The target is phosphoribosyl-ATP pyrophosphatase from Pseudomonas putida: MSDTLNRLAEVLEERKQAAPDSSYVASLYHKGLNKILEKLGEESVETIIAAKDAQISKDYSDVIYETADLWFHSLVMLSALGQHPQAVLDELERRFGLSGHDEKAARQPSA

The starting antibody Fv, numbered sequentially along each chain, is: VH: QVQLQESGPGLVKPSETLSLTCTVSGFSVTLASLHWVRQAPGKGLEWLGVIKTLRSTYYNTPFTSRLTISVDTSKNQFSLKLSSVTAADTAVYYCARQSSKTLRHWGQGTLVTVSS VL: EIVLTQSPDFQSVTPKEKVTITCRASQSVYDGLHWYQQKPDQSPKLLIKHISRRASGIPSRFSGSGSGTDFTLTINSLEAEDAATYYCQQSFDKIWTFGQGTKLEIK

In silico complex, binder last:
Amino acid sequence: MSDTLNRLAEVLEERKQAAPDSSYVASLYHKGLNKILEKLGEESVETIIAAKDAQISKDYSDVIYETADLWFHSLVMLSALGQHPQAVLDELERRFGLSGHDEKAARQPSA
Amino acid sequence: QVQLQESGPGLVKPSETLSLTCTVSGFSVTLASLHWVRQAPGKGLEWLGVIKTLRSTYYNTPFTSRLTISVDTSKNQFSLKLSSVTAADTAVYYCARQSSKTLRHWGQGTLVTVSS
Amino acid sequence: EIVLTQSPDFQSVTPKEKVTITCRASQSVYDGLHWYQQKPDQSPKLLIKHISRRASGIPSRFSGSGSGTDFTLTINSLEAEDAATYYCQQSFDKIWTFGQGTKLEIK
Repeated sequence: MSDTLNRLAEVLEERKQAAPDSSYVASLYHKGLNKILEKLGEESVETIIAAKDAQISKDYSDVIYETADLWFHSLVMLSALGQHPQAVLDELERRFGLSGHDEKAARQPSA
Repeated sequence: QVQLQESGPGLVKPSETLSLTCTVSGFSVTLASLHWVRQAPGKGLEWLGVIKTLRSTYYNTPFTSRLTISVDTSKNQFSLKLSSVTAADTAVYYCARQSSKTLRHWGQGTLVTVSS
Repeated sequence: EIVLTQSPDFQSVTPKEKVTITCRASQSVYDGLHWYQQKPDQSPKLLIKHISRRASGIPSRFSGSGSGTDFTLTINSLEAEDAATYYCQQSFDKIWTFGQGTKLEIK
């Protein structure tokens, strides 16, 4: 998981230097942050719809696809703002660290 | 279950406004991007436009001056108005809901004839 | 506007044969290329989404491939019920477009 995110972050950074018509990501950087944010909002709604549809159909492939799109556009947003996805992982790990301390205490045997 | 159903007059006079309503069930119009597509007799599919969840609209280029797509959330409906119609606007009109950047759910279609 | 050009416009085919239909985009549409089937007097039905993903309930004899500007719908071992008109559609741009359609008939 982290290797995939790191490789994707590297690709997103490289695409900042690419011609606008050379890839989808390059075209988004050319169009600017507001376009990237518009896409992020759209993918959020597409993910919601996919989840609601899957409750009925029991086919979860669309929710996985749309969640991947949502994560992808979140990474494009971070990259456009000069932030690496490791900063998000560090924040999530900080939260697990606090939860990990509580979990360790809770697992100590009671006498 | 997701369902869409078009309704409106089947006959419209030239120069008047074509007005159709799509009634939906199984989802809220507020949570969806909603499209209109038409098909002239014996011809292919022609995308007309969309109203997005954030209420931005995008219309196919030939229709930008004549087409309006709108939503009525209280009735869970969305609508199409096409002004100044001619015989070239005779078609079956479909409403459809977007899912994963595709049109998976379609209405059954309604034929609108433009004739004097 | 992104123009989608399908080939052929019409094809008469024998059951159990392999059928290929092509769609060429006037510019790259990335993975925003989809295929629909329409039988007479019916609404279009989604077949293939995002180049190669079959929609739910679509038989495995249908497959899609391609990239960039050149895409193919393949029907392996055609069945009589596959007689229909097939459309490609792009959703990459904010203005969506369909190809002109390819009509398949059974001999």

All structures and effects on binding here are computed predictions, not measurements.

What happens to affinity when heavy-chain S99->I + K101->H is introduced? S99 only grazes target E46, I49 and D53, while K101 forms a salt bridge with target E43.

Predicted affinity rises, and this variant becomes the parent sequence. I99 rests against target D53 and D62. H101 packs against target E42 and E46, hydrogen-bonds to E43 and makes a backbone hydrogen bond with E46. Light-chain K94 gains a salt bridge to target E38, while light-chain R53 loses one to target D62. A closer fit to these acidic helices may explain the gain, though neither substitution can be credited alone.

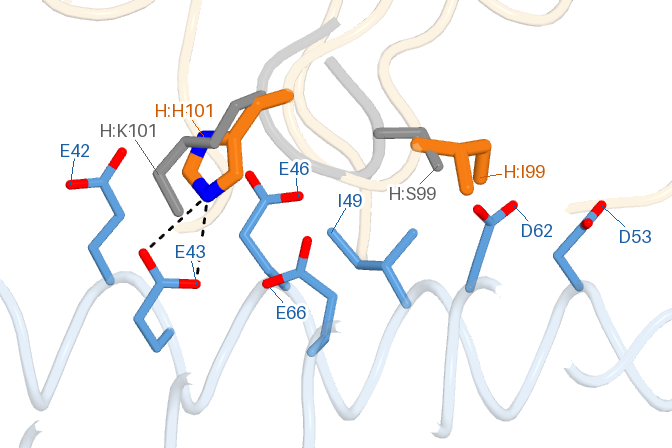
Heavy-chain S99->I + K101->H near target E43, E46, D53 and D62, with old side chains gray, new ones orange and target residues blue. Each close-up shows one of several predicted models, with close polar atoms joined by dashes; the text counts only contacts that most of the models share.

How does light-chain Y30->W + D31->R compare with the parent sequence? Y30 lies against target Y24, and D31 hydrogen-bonds to target Y65.

It is predicted to do slightly better, and both substitutions are kept. W30 covers target S23 as well as Y24, and R31 retains the bond to Y65. The broader ring may help, as may trading a negative charge for a positive one near an acidic surface.

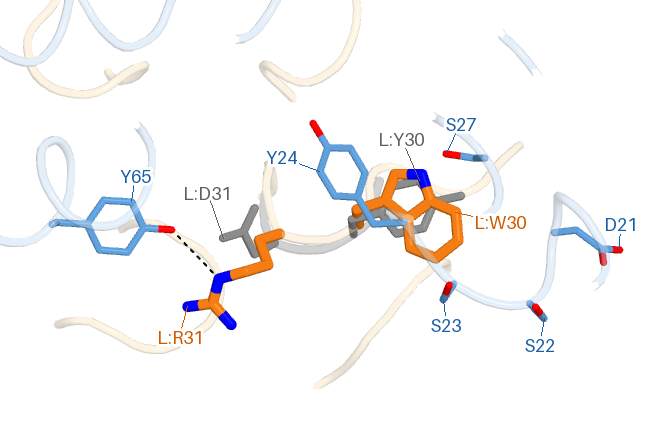
Light-chain Y30->W + D31->R near target S23, Y24 and Y65.

Is heavy-chain H101->N + light-chain H50->V a gain-of-affinity pair? H101 hydrogen-bonds with target E43 and E46, while H50 both packs against and hydrogen-bonds to target Y65.

No, it reduces predicted affinity, so the parent sequence stays. N101 keeps only the backbone bond with E46, and V50 touches Y65 without bonding. Heavy-chain L31 and I99 lose packing too. The smaller side chains probably fit less well at one or both sites.

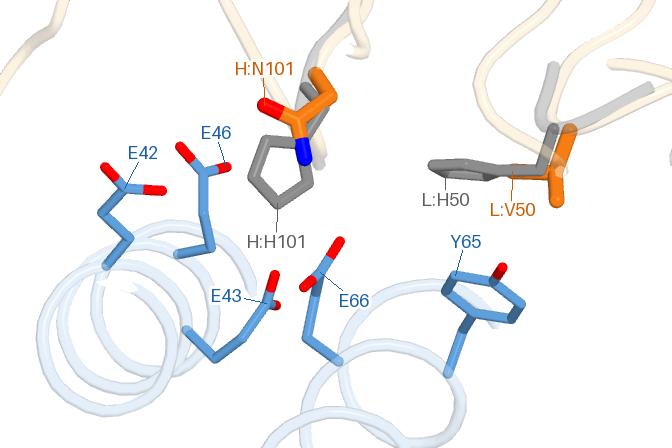
Heavy-chain H101->N + light-chain H50->V near target E43, E46 and Y65.

Suppose you need a binder at least as good as the parent sequence. Does heavy-chain H101->Y + light-chain R31->T clear that bar? H101 engages target E43 and E46, and R31 hydrogen-bonds to target Y65.

No, it is predicted to fall short and is dropped. Y101 preserves the histidine's bonds and packs more widely, reaching target E66. However, T31 scarcely reaches Y65, and light-chain H50 loses its bond to that tyrosine. Either a looser hold on Y65 or the added bulk of Y101 could be responsible.

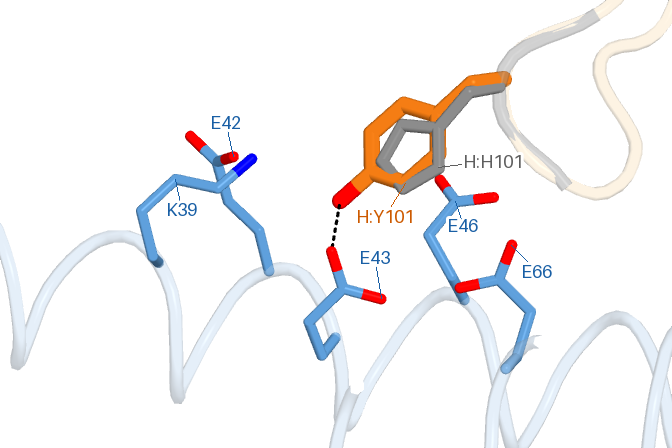
Heavy-chain H101->Y near target E43, E46 and E66.

Would heavy-chain S33->I be a step backward? The serine makes only glancing contact with target I49.

No, the prediction is more like standing still, and the serine stays. I33 packs against I49, and heavy-chain H101 adds a hydrogen bond to target E46. Pairing two hydrophobic side chains makes chemical sense, but seems to add little here.

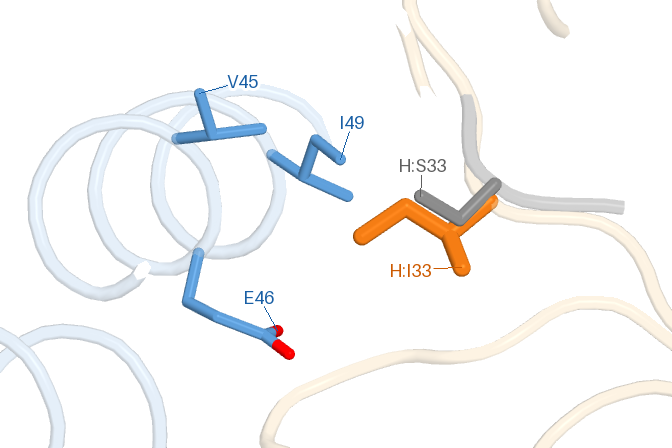
Heavy-chain S33->I near target V45, E46 and I49.

What happens to affinity with light-chain F92->D + K94->H? F92 leans on target Y24, and K94 forms a salt bridge with target E38.

Predicted affinity holds steady, and neither substitution is kept. D92 has no lasting target contact, and H94 hydrogen-bonds to E38. New contacts elsewhere, including a salt bridge from light-chain R31 to target D69, may offset the losses.

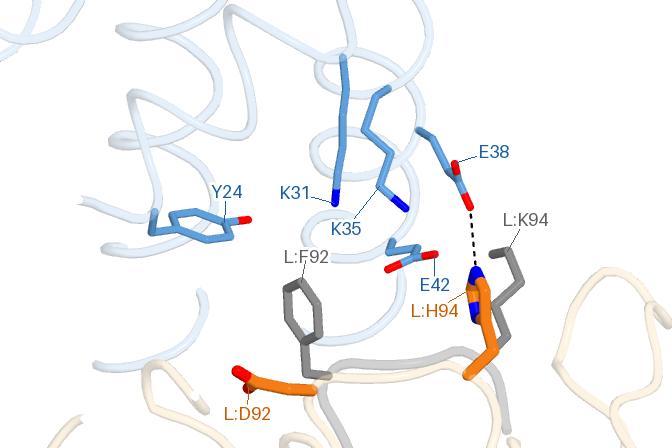
Light-chain F92->D + K94->H near target Y24, K31 and E38.

How does light-chain R31->F + R53->M measure up to the parent sequence? Both arginines meet target Y65, R31 through a hydrogen bond and R53 through packing.

It is expected to match the parent sequence, which stays. M53 still packs against Y65, but F31 hardly meets it, and light-chain H50 loses its bond there. Light-chain W30 gains contact with target F72. These hydrogen bonds to Y65 appear dispensable in this setting.

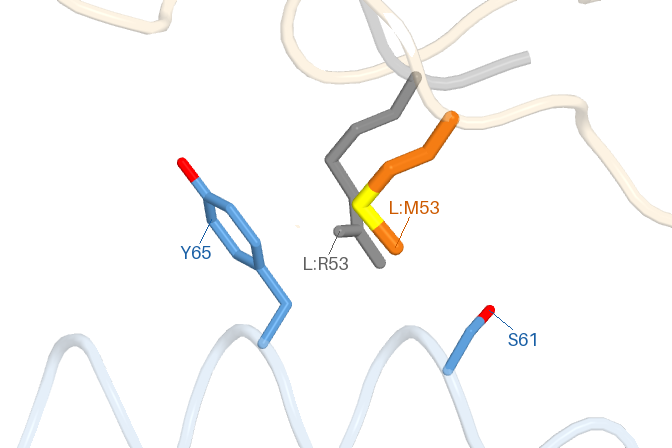
Light-chain R53->M near target S61 and Y65.

Does light-chain R31->F + H50->I bring a gain in affinity? Both existing residues hydrogen-bond to target Y65, and H50 also lies against it.

No, predicted affinity drops sharply, and the variant is discarded. F31 and I50 both pack against Y65 without bonding. Light-chain R53 leaves that ring, light-chain K94 loses its bridge to target E38, and heavy-chain H101 loses its backbone bond with target E46. Since F31 is tolerated in the previous variant, suspicion falls on I50 or the combination. A branched side chain may seat the interface differently from a flat, polar ring.

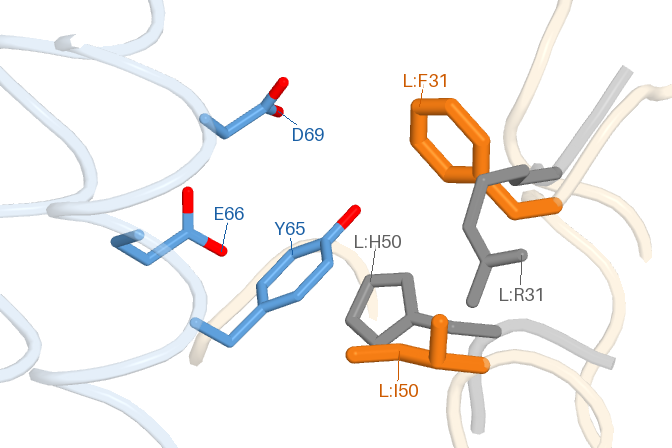
Light-chain R31->F + H50->I near target Y65, E66 and D69.

Is light-chain R31->G + R54->L at least as good as the parent sequence? R31 hydrogen-bonds to target Y65, whereas R54 has no stable target contact.

Yes, it is a predicted match, though it is not adopted. Neither new residue holds the target, and heavy-chain L31 shifts from target I49 to K52. Losing the whole R31 side chain without evident cost suggests that it is not essential.

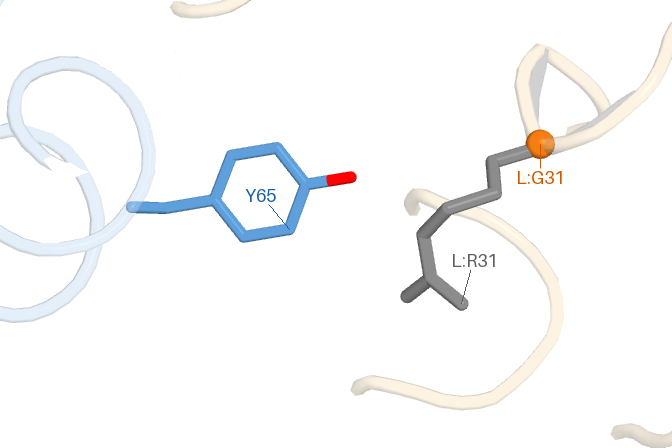
Light-chain R31->G near target Y65.

Would light-chain K49->N set the binder back? This framework lysine forms a salt bridge with target D62.

No, modelled binding stays about level, and the lysine remains. N49 makes no lasting contact, and light-chain H50 loses its bond to target Y65. Light-chain R53 now bridges to D62, so a neighboring positive charge may be covering for the missing one.

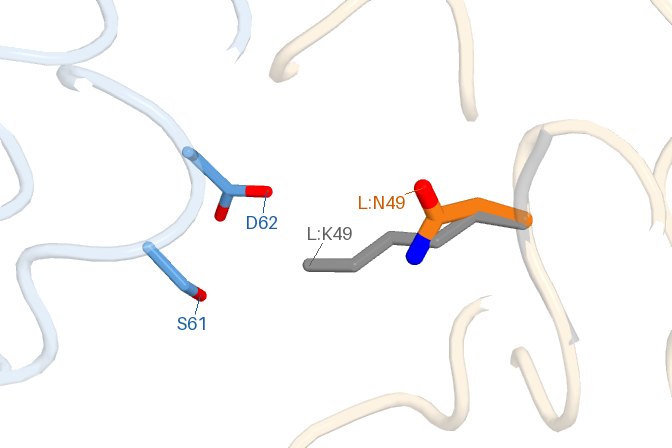
Light-chain K49->N near target S61 and D62.

What does heavy-chain A32->S + light-chain R31->F do to affinity? A32 brushes target I49, and R31 hydrogen-bonds to target Y65.

Predicted affinity falls, and the pair is set aside. S32 and F31 only skim those same partners. Heavy-chain T53 replaces heavy-chain L31 against I49, and light-chain R53 comes off Y65. The contacts give no clear cause, although a polar serine might unsettle its loop, alone or in combination with the effects of F31.

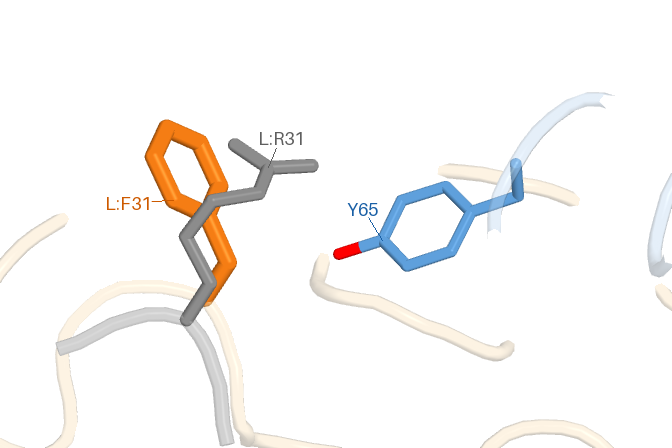
Light-chain R31->F near target Y65.

How does heavy-chain L31->I + light-chain K94->Y fare against the parent sequence? L31 sits against target I48 and I49, and K94 pairs with the charge of target E38.

The two are predicted to perform alike, so nothing is carried forward. I31 only brushes the target isoleucines, and Y94 hydrogen-bonds to E38. Compensation may come from light-chain R31 bridging to target D69 and heavy-chain Q1 reaching target I56.

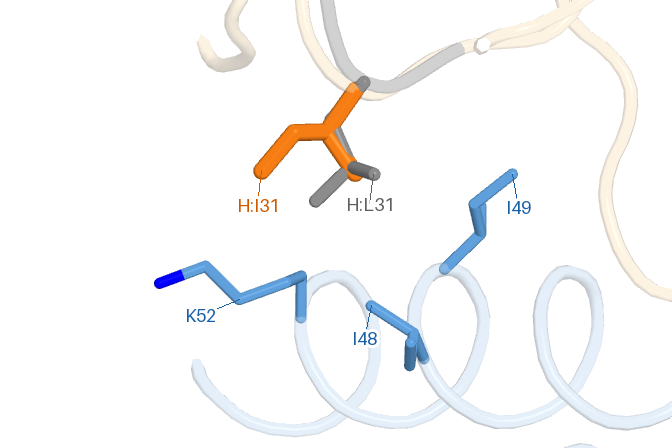
Heavy-chain L31->I near target I48, I49 and K52.

Is heavy-chain R97->I a gain-of-affinity substitution? The arginine forms a salt bridge with target D53.

No, computed affinity is essentially unchanged, and R97 stays. I97 does not engage the target, and heavy-chain L31 and I99 lose packing. Meanwhile, heavy-chain F27 settles against target I49 and K52, and heavy-chain V2 against target I56. This repacking may make up for the bridge.

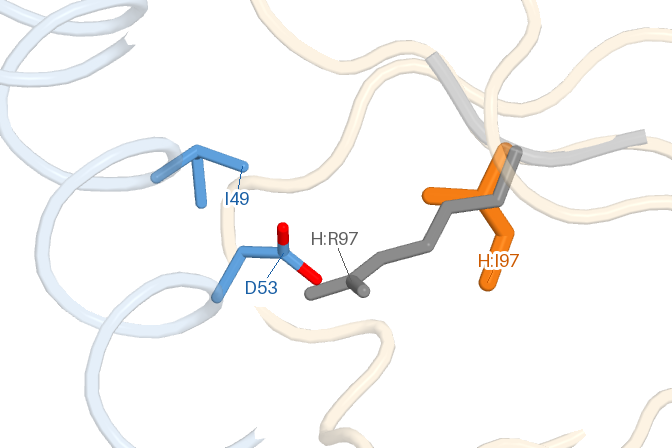
Heavy-chain R97->I near target I49 and D53.

Does heavy-chain T53->V + H101->K meet the standard of the parent sequence? T53 lightly touches target V45 and I49, while H101 hydrogen-bonds with target E43 and E46.

Yes, it is predicted to match the parent sequence, without replacing it. V53 packs against V45 and I49, while heavy-chain L31 loses its packing. K101 keeps the E46 contacts and forms salt bridges with target E42 and E43, but sits near the like charge of target K39. Lysine's adequacy here hints that heavy-chain I99 matters in the first variant, though V53 clouds the comparison.

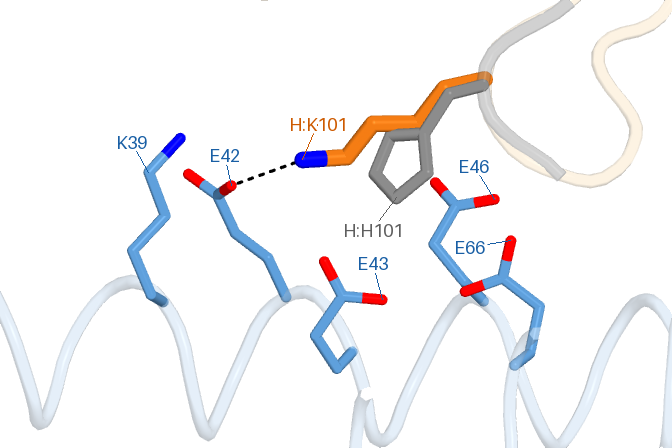
Heavy-chain H101->K near target K39, E42, E43 and E46.

Would light-chain R53->W + F92->Y be a step backward? R53 rests on target Y65, and F92 on target Y24.

No, predicted binding hardly moves, and the parent sequence stands. Both contacts survive, with W53 also reaching target S61 and Y92 hydrogen-bonding to target K31. Light-chain H50 loses its bond to Y65. These sites seem to accommodate large rings without any net benefit.

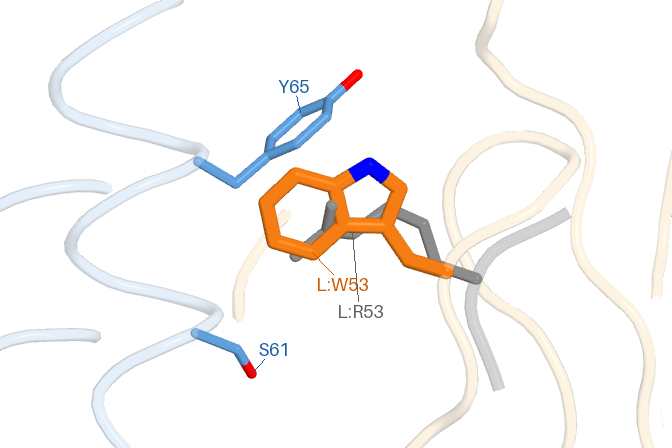
Light-chain R53->W near target S61 and Y65.

What happens to affinity when heavy-chain S56->K + light-chain W30->Y is introduced? S56 has no regular target partner, and W30 covers target S23 and Y24.

Modelled affinity holds steady, and the pair is not kept. Y30 covers the same residues, suggesting that either aromatic ring can serve. K56 just reaches target E38, while light-chain K94 loses its salt bridge there.

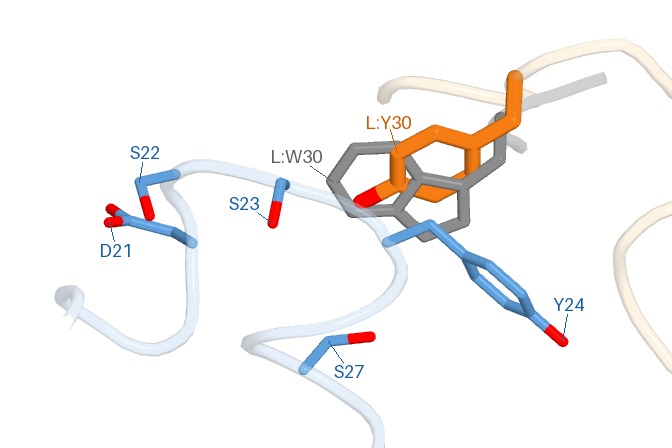
Light-chain W30->Y near target S23 and Y24.

How does light-chain F92->E compare with the parent sequence? The phenylalanine packs against target Y24.

It is predicted to do slightly better, and the substitution is kept. E92 has only faint contact with Y24. Light-chain W30 trades target S23 for F72, and light-chain K49 gains a hydrogen bond to target S61. Those shifts also occur in a variant that does not improve, so they do not fully explain the gain. Attraction to nearby target K31 is possible, but no salt bridge to it appears.

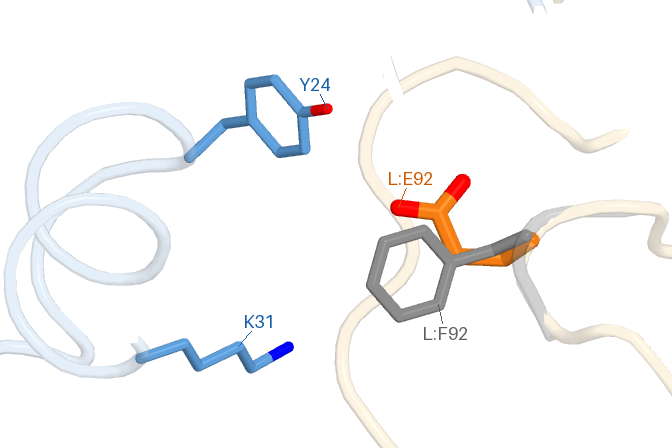
Light-chain F92->E near target Y24 and K31.

The best design overall combines heavy-chain S99->I + K101->H with light-chain Y30->W + D31->R + F92->E. It is predicted to bind far better than the starting antibody, with moderate confidence in the modelled interface.

Its sequence is: VH: QVQLQESGPGLVKPSETLSLTCTVSGFSVTLASLHWVRQAPGKGLEWLGVIKTLRSTYYNTPFTSRLTISVDTSKNQFSLKLSSVTAADTAVYYCARQISHTLRHWGQGTLVTVSS VL: EIVLTQSPDFQSVTPKEKVTITCRASQSVWRGLHWYQQKPDQSPKLLIKHISRRASGIPSRFSGSGSGTDFTLTINSLEAEDAATYYCQQSEDKIWTFGQGTKLEIK

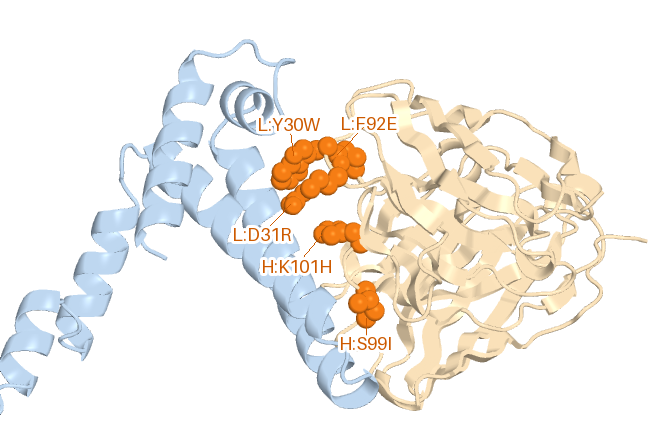
The final complex, with the target pale blue, the binder pale orange and side chains that differ from the start as orange spheres.

The predictions favor a binder that fits its third heavy-chain loop closely against the target's acidic helices. Heavy-chain Q98 and S100, neither of them varied, supply hydrogen bonds to target E46 and, for S100, E66. Beside them, the favored pairing is isoleucine at 99, packing against target D53 and D62, with histidine at 101, bonding to target E43 and E46. Lysine also appears workable at 101.

On the light chain, the predictions favor histidine at 50 against target Y65, an aromatic ring at 30 against target Y24 and, slightly, glutamate at 92. Positive side chains at light-chain 31, 49 and 94 and heavy-chain 97 and 104 complement the target's acids, though several seem replaceable when other contacts compensate.

The predictions argue against branched hydrophobic residues at light-chain 50, asparagine or tyrosine at heavy-chain 101, and heavy-chain S32 together with light-chain F31, although each warning rests on paired substitutions. Extra hydrophobic contact around target V45 and I49 brings no clear predicted gain.